Scientist: A lone tryptophan in a loop stands out in this mostly helical site on thioredoxin domain-containing protein 17. The binder is an antibody Fv.

The target sequence is: MASCEEVSVSGYAEFTSAVRRLQGREIFALFSGSKDAGGESWCPDCVAAEPVVRSALNTLPEGAVFIYCQVGDRAYWKNKDNEFRKQLQLTAVPTLLKYGSPQKLVEEECLKPELVSMLFSED

The starting antibody is: VH: QVQLQQSGAELVKPGASVKLSCKASGYEFTDHKMYWVKQRPGQGLEWIGEIKPDSGATNFNEKFKSKATLTVDKSSSTAYMQLSSLTSEDSAVYYCTRSPIFGYWGQGTLVTVSA VL: DIQMTQSPASLSVSVGETVTITCRASENVHKSVAWYQQKQGKSPQLLVYATDILVDGVPSRFSGSGSGTQYSLKINSLQSEDFGSYYCQHNYQTPWTFGGGTKLEIK

The two are predicted to dock like this:
């Protein structure tokens, strides 16, 4: 049994609803380019990062929640005015962060297992 | 389907320069770094350097910094590596490869430096 | 530069045997290790990254392990199509360096 609760959301509205519902919990989120009907993200770095992040989930603090957030298709993401870029100041996918804190990993940093574990175990 | 199609074999004289090409297809060229790797016959692999196609920014293995120049042409989705002042030590197969973690490789270009 | 010392340099083994190839980094590479297979006359192909993440389509008889400075690639129940050369590589910090390779020959 994994020791963490996982929530999967798609798009900014679902992400903000999930965060609001989980108020008071430690929240860690992976933002990833959306998967198509075949189950593969348009973002190759996101495809490579997901198993690295998932293999580290057992290092999350007790009671933490992991949110897997599909940000949208490539066209949406490349629009510099999209809600994730404006409201959360995301600059890249993949991004792994602790919600409400400046701690984050972007792009190739998400492929480095010990950086991911460090993010999950920091206070 | 991601493909990296490299230019054909080169036979060149010592002291000359050569420019190798790597044409990318099947993905958005500017979204990924391109890497170059050298393999001498009977020897292992050496990372030469990398280029970000969107900015042209490069990072090199210090061993190759004065030997190799990396460029891109965004309009043709093509990466280039120029090797200068060629010697017999530069005779090798040269690969382009794409992130992440060298997951996609071109077929290689053989460069032979011979008097 | 971080050096990757790979062993053995070559192996001659029979189909069905289990093979382990090892790679020692000159300093901690924090599990940022990949393994490649290169068949005669072909480009290298990524098998494993981040120490133990198998690339989709790679047979489950391949597995990676390790931490710190010591890493391994294991091939269970070797198949005839597994012959070729194998390389480890770290991607912890530049320059990215490769091990010297292991040539796997089928008896």
């Amino acid at each position: 049994m994994a020791s963490c609760e996982e929530v999967s959301v798609s798009g900014y509205a679902e992400f903000t609803s999930a965060v609001r519902r989980l108020q008071g919990r430690e929240i860690f989120a992976l933002f990833s380019g959306s998967k198509d009907a075949g189950g593969e993200s348009w973002c190759p770095d996101c495809v490579a990062a997901e198993p690295v992040v998932r293999s580290a989930l057992n290092t999350l603090p007790e009671g933490a929640v992991f949110i897997y957030c599909q940000v949208g298709d490539r066209a949406y993401w490349k629009n510099k005015d999209n809600e994730f870029r404006k409201q959360l100041q995301l600059t890249a996918v993949p991004t792994l962060l602790k919600y409400g804190s400046p701690q984050k990993l972007v792009e190739e940093e998400c492929l480095k297992p010990e950086l991911v574990s460090m993010l999950f175990s920091e206070d | 389907q991601v493909q990296l199609q490299q230019s054909g074999a080169e036979l060149v004289k010592p002291g000359a320069s050569v420019k190798l090409s790597c044409k990318a297809s099947g993905y958005e060229f500017t979204d990924h770094k391109m890497y170059w790797v050298k393999q001498r016959p009977g020897q292992g692999l050496e990372w030469i350097g990398e280029i970000k196609p969107d900015s042209g920014a490069t990072n090199f293995n210090e061993k190759f910094k004065s030997k190799a120049t990396l460029t891109v042409d965004k309009s043709s989705s093509t990466a280039y590596m120029q090797l200068s002042s060629l010697t017999s030590e530069d005779s090798a197969v040269y690969y382009c490869t794409r992130s992440p973690i060298f997951g996609y490789w071109g077929q290689g270009t053989l460069v032979t430096v011979s008097a | 530069d971080i050096q990757m010392t790979q062993s053995p340099a070559s192996l001659s083994v029979s189909v069905g045997e289990t093979v382990t190839i090892t790679c020692r980094a000159s300093e901690n590479v924090h599990k940022s290790v990949a393994w490649y297979q290169q068949k005669q006359g072909k480009s290298p192909q990524l098998l494993v990254y981040a120490t133990d993440i198998l690339v989709d389509g790679v047979p489950s008889r391949f597995s990676g392990s390790g931490s710190g400075t010591q890493y391994s690639l294991k091939i269970n129940s070797l198949q005839s199509e597994d012959f070729g050369s194998y390389y480890c590589q770290h991607n912890y910090q530049t320059p990215w360096t490769f091990g010297g390779g292991t040539k796997l020959e089928i008896k």

Colleague: That is target Trp42. Numbering runs sequentially along each chain and follows no antibody scheme. Every structure and outcome here is computed, and none rests on a measurement. Each mutant is compared with the parent, meaning the best design so far.

Scientist: What does heavy-chain H32S do in CDR-H1?

Colleague: Predicted affinity increases greatly. Histidine rests against target Pro44, whereas serine only grazes it. However, heavy-chain Thr30 gains hydrogen bonds to target Lys78, and heavy-chain Asp31 meets target Trp42. The smaller side chain may let the loop settle better. This mutant becomes the parent.

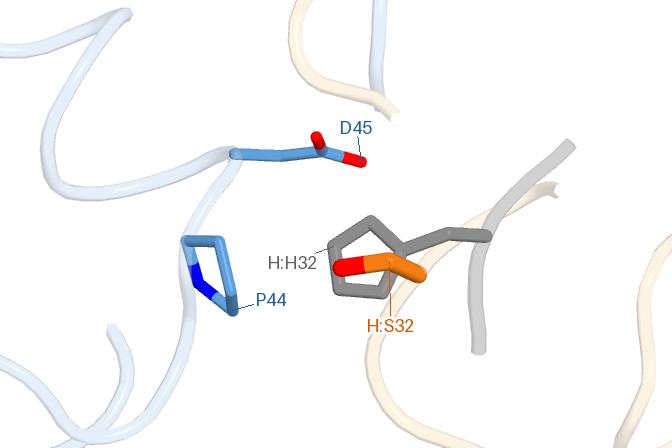
Heavy-chain H32S is shown near target Pro44 and Asp45, with the old side chain gray, the new one orange and target residues blue. Each close-up shows one of several predicted models, with close polar atoms joined by dashes; a bond that most other predictions lack is treated as absent in the text.

Scientist: And next door, heavy-chain K33F?

Colleague: That is predicted to be harmful. Lysine forms a salt bridge with target Glu108, while the uncharged phenylalanine finds no lasting partner. The new contacts of heavy-chain Thr30 and Asp31 also go, although heavy-chain Glu28 regains a salt bridge to target Arg74 that disappears with H32S.

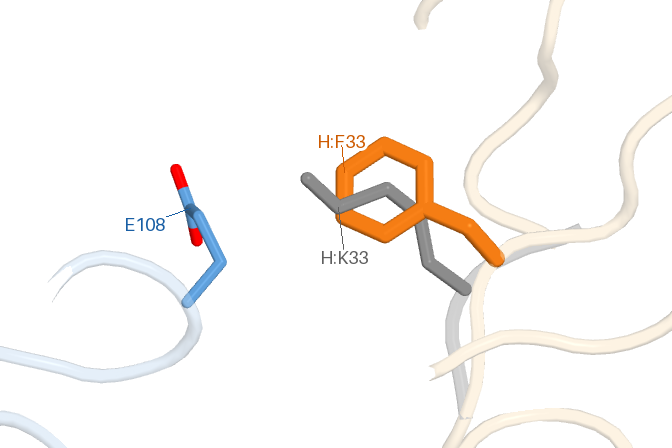
Heavy-chain K33F is shown with target Glu108.

Scientist: What about heavy-chain K33P together with D54Q in CDR-H2?

Colleague: Predicted affinity decreases sharply. The bridge to target Glu108 is lost again, along with the same heavy-chain Thr30 and Asp31 contacts. Neither residue at position 54 steadily touches the target. Proline may also distort CDR-H1, but the effects of the two changes cannot be separated.

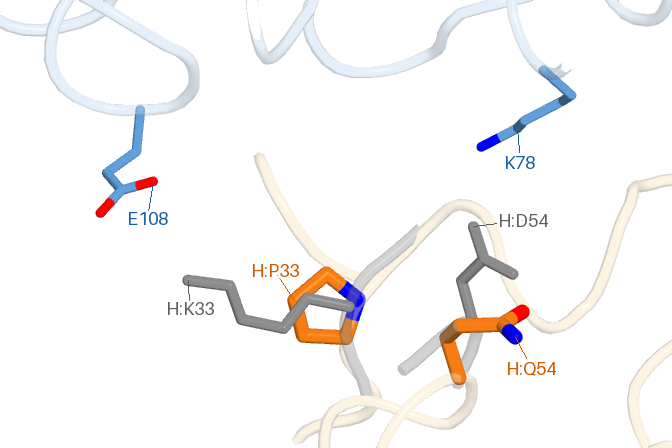
Heavy-chain K33P and D54Q appear with target Lys78 and Glu108.

Scientist: How does heavy-chain P100W fare in CDR-H3?

Colleague: It lowers predicted affinity. Proline fits against target Pro44, Asp45 and Ala48. Tryptophan instead lies against target Glu108 and Leu111, and heavy-chain Ile101 loses its own contact with that leucine. The large ring seems to abandon a snug spot and displace its neighbor.

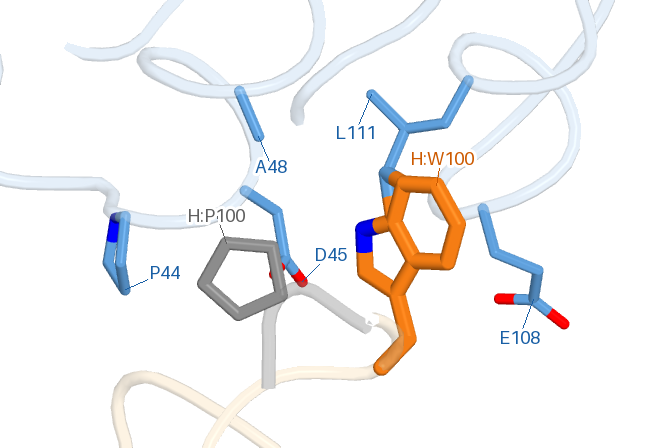
Heavy-chain P100W is drawn among target Pro44, Asp45, Ala48, Glu108 and Leu111.

Scientist: In the same loop, what happens with heavy-chain R98L?

Colleague: Predicted affinity decreases. Arginine leans on target Pro44, but leucine makes no stable contact, perhaps because it is shorter. CDR-H1 also trades contacts as it does with K33F, so the effect may spread beyond one side chain.

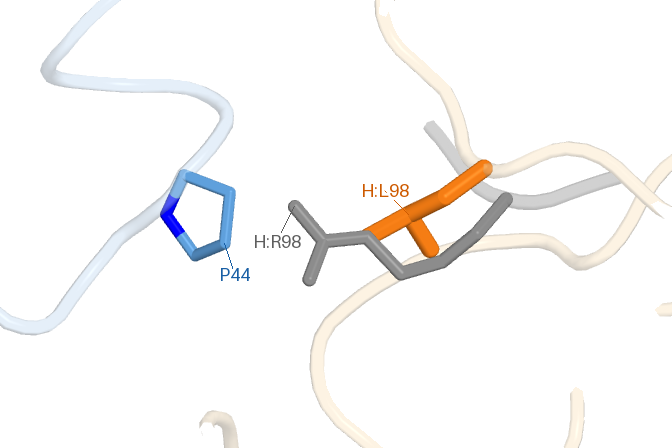
Heavy-chain R98L is shown beside target Pro44.

Scientist: Suppose heavy-chain K33Y is paired with light-chain S32L in CDR-L1?

Colleague: The pair is predicted to be very harmful. In the parent, the lysine bridges to target Glu108 and the serine skims target Lys112 and Pro113. The mutant cannot be placed reliably on the target, so its contacts are unknown. Lost charge and added bulk could both contribute.

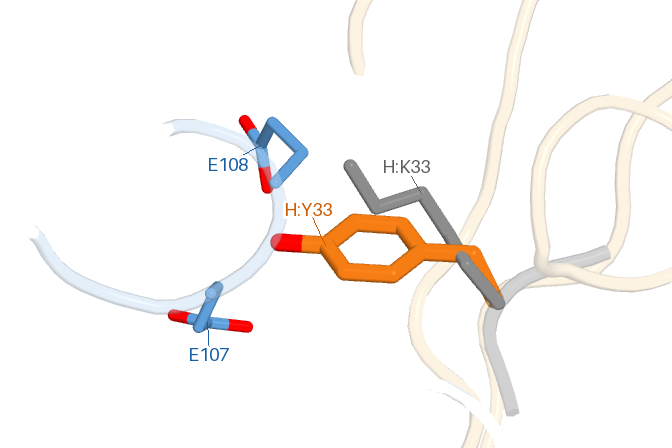
Heavy-chain K33Y is overlaid on the parent's pose, near target Glu107 and Glu108.

Scientist: What does heavy-chain S32A do?

Colleague: Predicted affinity is essentially unchanged. Alanine, like serine, only brushes target Pro44, which suggests that small size matters more here than the hydroxyl. Heavy-chain Pro100 loses touch with target Asp45, and light-chain Asp56 nears the similarly charged target Glu40, at no clear cost. The parent keeps serine.

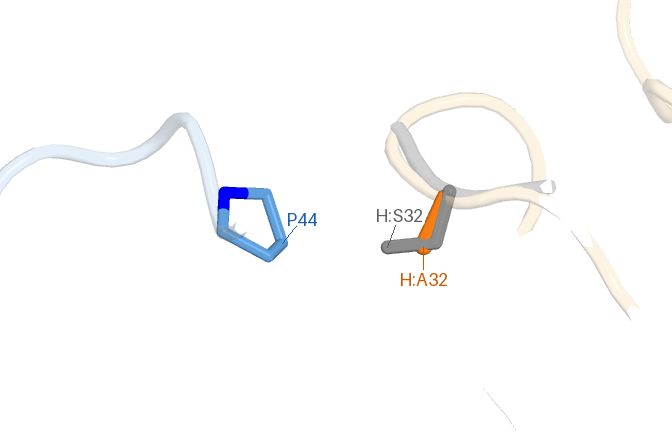
Heavy-chain S32A appears next to target Pro44.

Scientist: And light-chain N91D, in CDR-L3?

Colleague: It is predicted to be harmless, but brings no gain. Both side chains hardly reach target Lys112, and the added negative charge forms no salt bridge. Heavy-chain Thr30 loses a hydrogen bond to target Lys78. Asparagine stays.

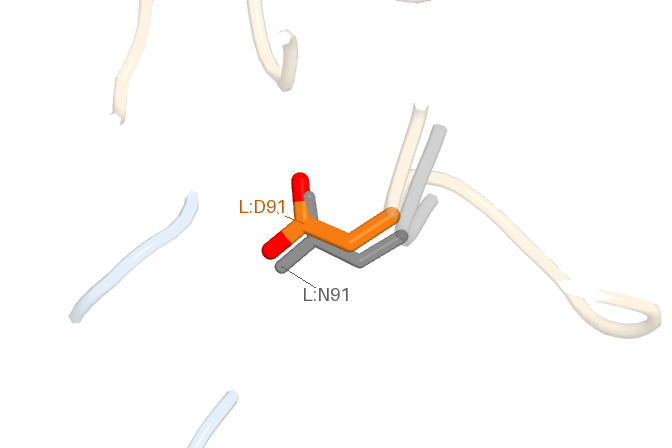
Light-chain N91D is shown with no target residue near enough to draw.

Scientist: What about heavy-chain D31G with the light-chain framework change Y49N?

Colleague: There is a large decrease in predicted affinity. The parent's aspartate touches target Trp42 and Pro44 and forms salt bridges with target Arg74 and Lys78. Its tyrosine lies against target Ala48 and Val52, hydrogen bonding to the alanine's backbone. The smaller replacements probably give up much of this, but the mutant has no trustworthy pose, and neither change can be blamed alone.

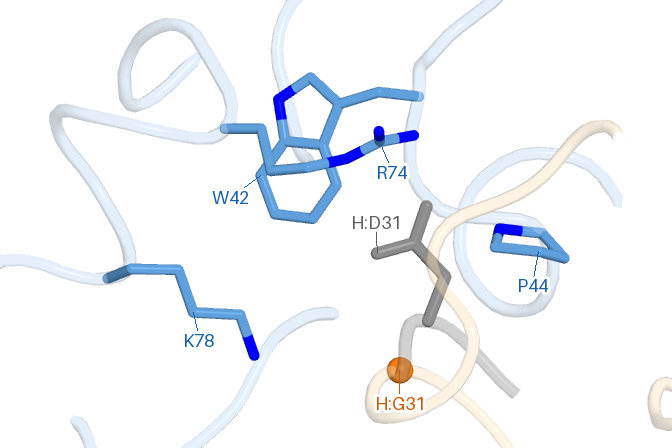
Heavy-chain D31G is drawn with target Trp42, Pro44, Arg74 and Lys78.

Scientist: How does light-chain Y92W do in CDR-L3?

Colleague: This change is predicted to be helpful. Tryptophan keeps the backbone hydrogen bond to target Lys112 and adds packing against that lysine and target Leu115. Its broader ring plausibly covers more nonpolar surface. Hydrogen bonds from heavy-chain Thr30 to target Lys78 and from heavy-chain Ser99 to target Asp45 are lost, apparently an affordable trade. Y92W joins H32S in the parent.

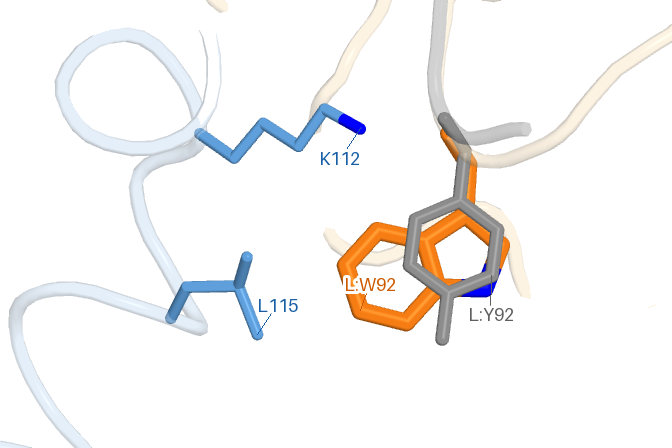
Light-chain Y92W is shown with target Lys112 and Leu115.

Scientist: What follows from heavy-chain K52R and D54E, both in CDR-H2?

Colleague: Predicted affinity increases. Lysine bridges only to target Glu107, whereas arginine, with its wide charged tip, reaches target Glu108 too. Position 54 still has no consistent partner. Heavy-chain Glu28 recovers its bridge to target Arg74, while heavy-chain Asp31 leaves target Trp42. The added bridging is a plausible explanation, though neither change is tested alone. Both enter the parent.

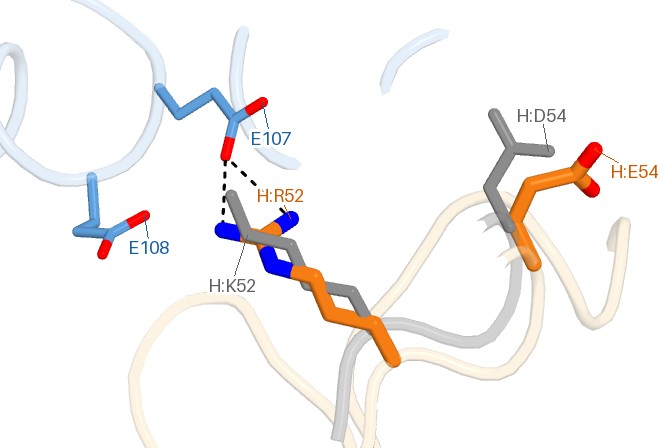
Heavy-chain K52R and D54E appear with target Glu107 and Glu108.

Scientist: And light-chain Y49R?

Colleague: Predicted affinity decreases steeply. Arginine still touches target Ala48, but loses the hydrogen bond to its backbone and the contact with target Val52. Several heavy-chain contacts shift as well. A flexible, charged side chain seems a poor substitute for a ring on this nonpolar stretch of helix.

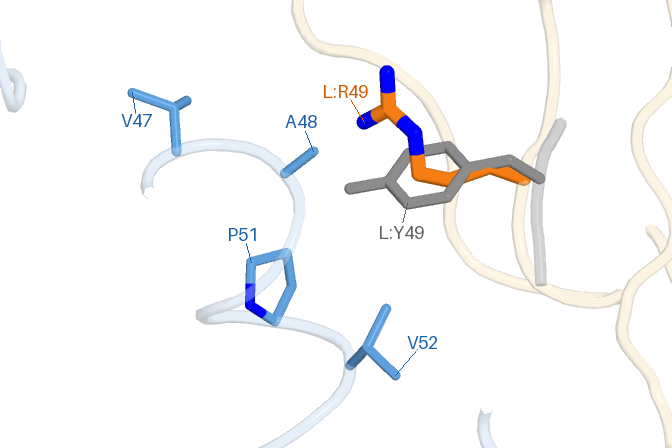
Light-chain Y49R is drawn beside target Val47, Ala48, Pro51 and Val52.

Scientist: What does light-chain K31F do in CDR-L1?

Colleague: It is predicted to be strongly harmful. Lysine lies along target Pro113 and Glu114, while phenylalanine keeps only the proline. That loss hardly explains so large an effect. Positive charge near the glutamate may matter, although no salt bridge appears.

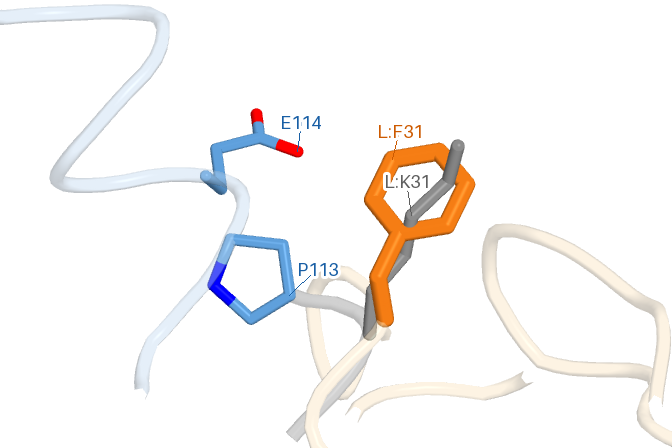
Light-chain K31F is shown with target Pro113 and Glu114.

Scientist: How about light-chain Y49F?

Colleague: Predicted affinity stays about level. Phenylalanine drops the hydrogen bond but still covers target Ala48 and Val52. Heavy-chain Pro100 gains contact with target Leu111, and light-chain Ile53 with target Val52. Taken with Y49R, this suggests that the ring matters more than its hydroxyl. The parent keeps tyrosine.

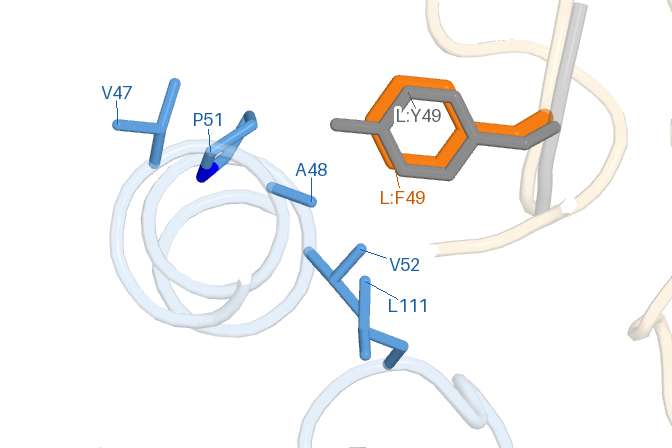
Light-chain Y49F appears among target Val47, Ala48, Pro51, Val52 and Leu111.

Scientist: Which design is best overall?

Colleague: The one carrying heavy-chain H32S, K52R and D54E plus light-chain Y92W. Its predicted affinity is far above the starting antibody's, and its interface is modelled with confidence.

Its sequence is: VH: QVQLQQSGAELVKPGASVKLSCKASGYEFTDSKMYWVKQRPGQGLEWIGEIRPESGATNFNEKFKSKATLTVDKSSSTAYMQLSSLTSEDSAVYYCTRSPIFGYWGQGTLVTVSA VL: DIQMTQSPASLSVSVGETVTITCRASENVHKSVAWYQQKQGKSPQLLVYATDILVDGVPSRFSGSGSGTQYSLKINSLQSEDFGSYYCQHNWQTPWTFGGGTKLEIK

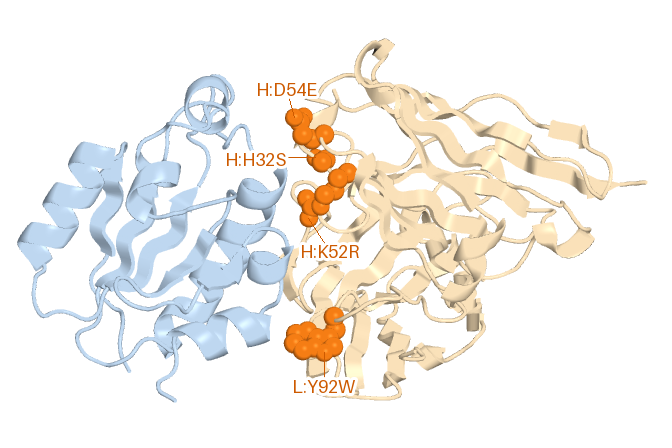
The whole final complex is shown with the target pale blue, the binder pale orange and the side chains that differ from the start as orange spheres.

Scientist: So what does this target want from a binder?

Colleague: The predictions favor complementary charges around well-fitted nonpolar contacts. Acidic heavy-chain Glu28 and Asp31 face target Arg74, with Asp31 also reaching target Lys78. Basic heavy-chain Lys33 and Arg52 meet the acidic patch of target Glu107 and Glu108.

Near target Pro44, they favor a small residue at heavy-chain position 32, with long Arg98 and compact Pro100 on the same chain. In the light chain, they favor an aromatic ring at 49 for target Ala48 and Val52, tryptophan at 92 for target Lys112 and Leu115, and lysine at 31 beside target Glu114.

They argue against trading heavy-chain Lys33 or light-chain Lys31 for a nonpolar ring, putting leucine at heavy-chain 98 or tryptophan at heavy-chain 100, and replacing the ring at light-chain 49 with arginine.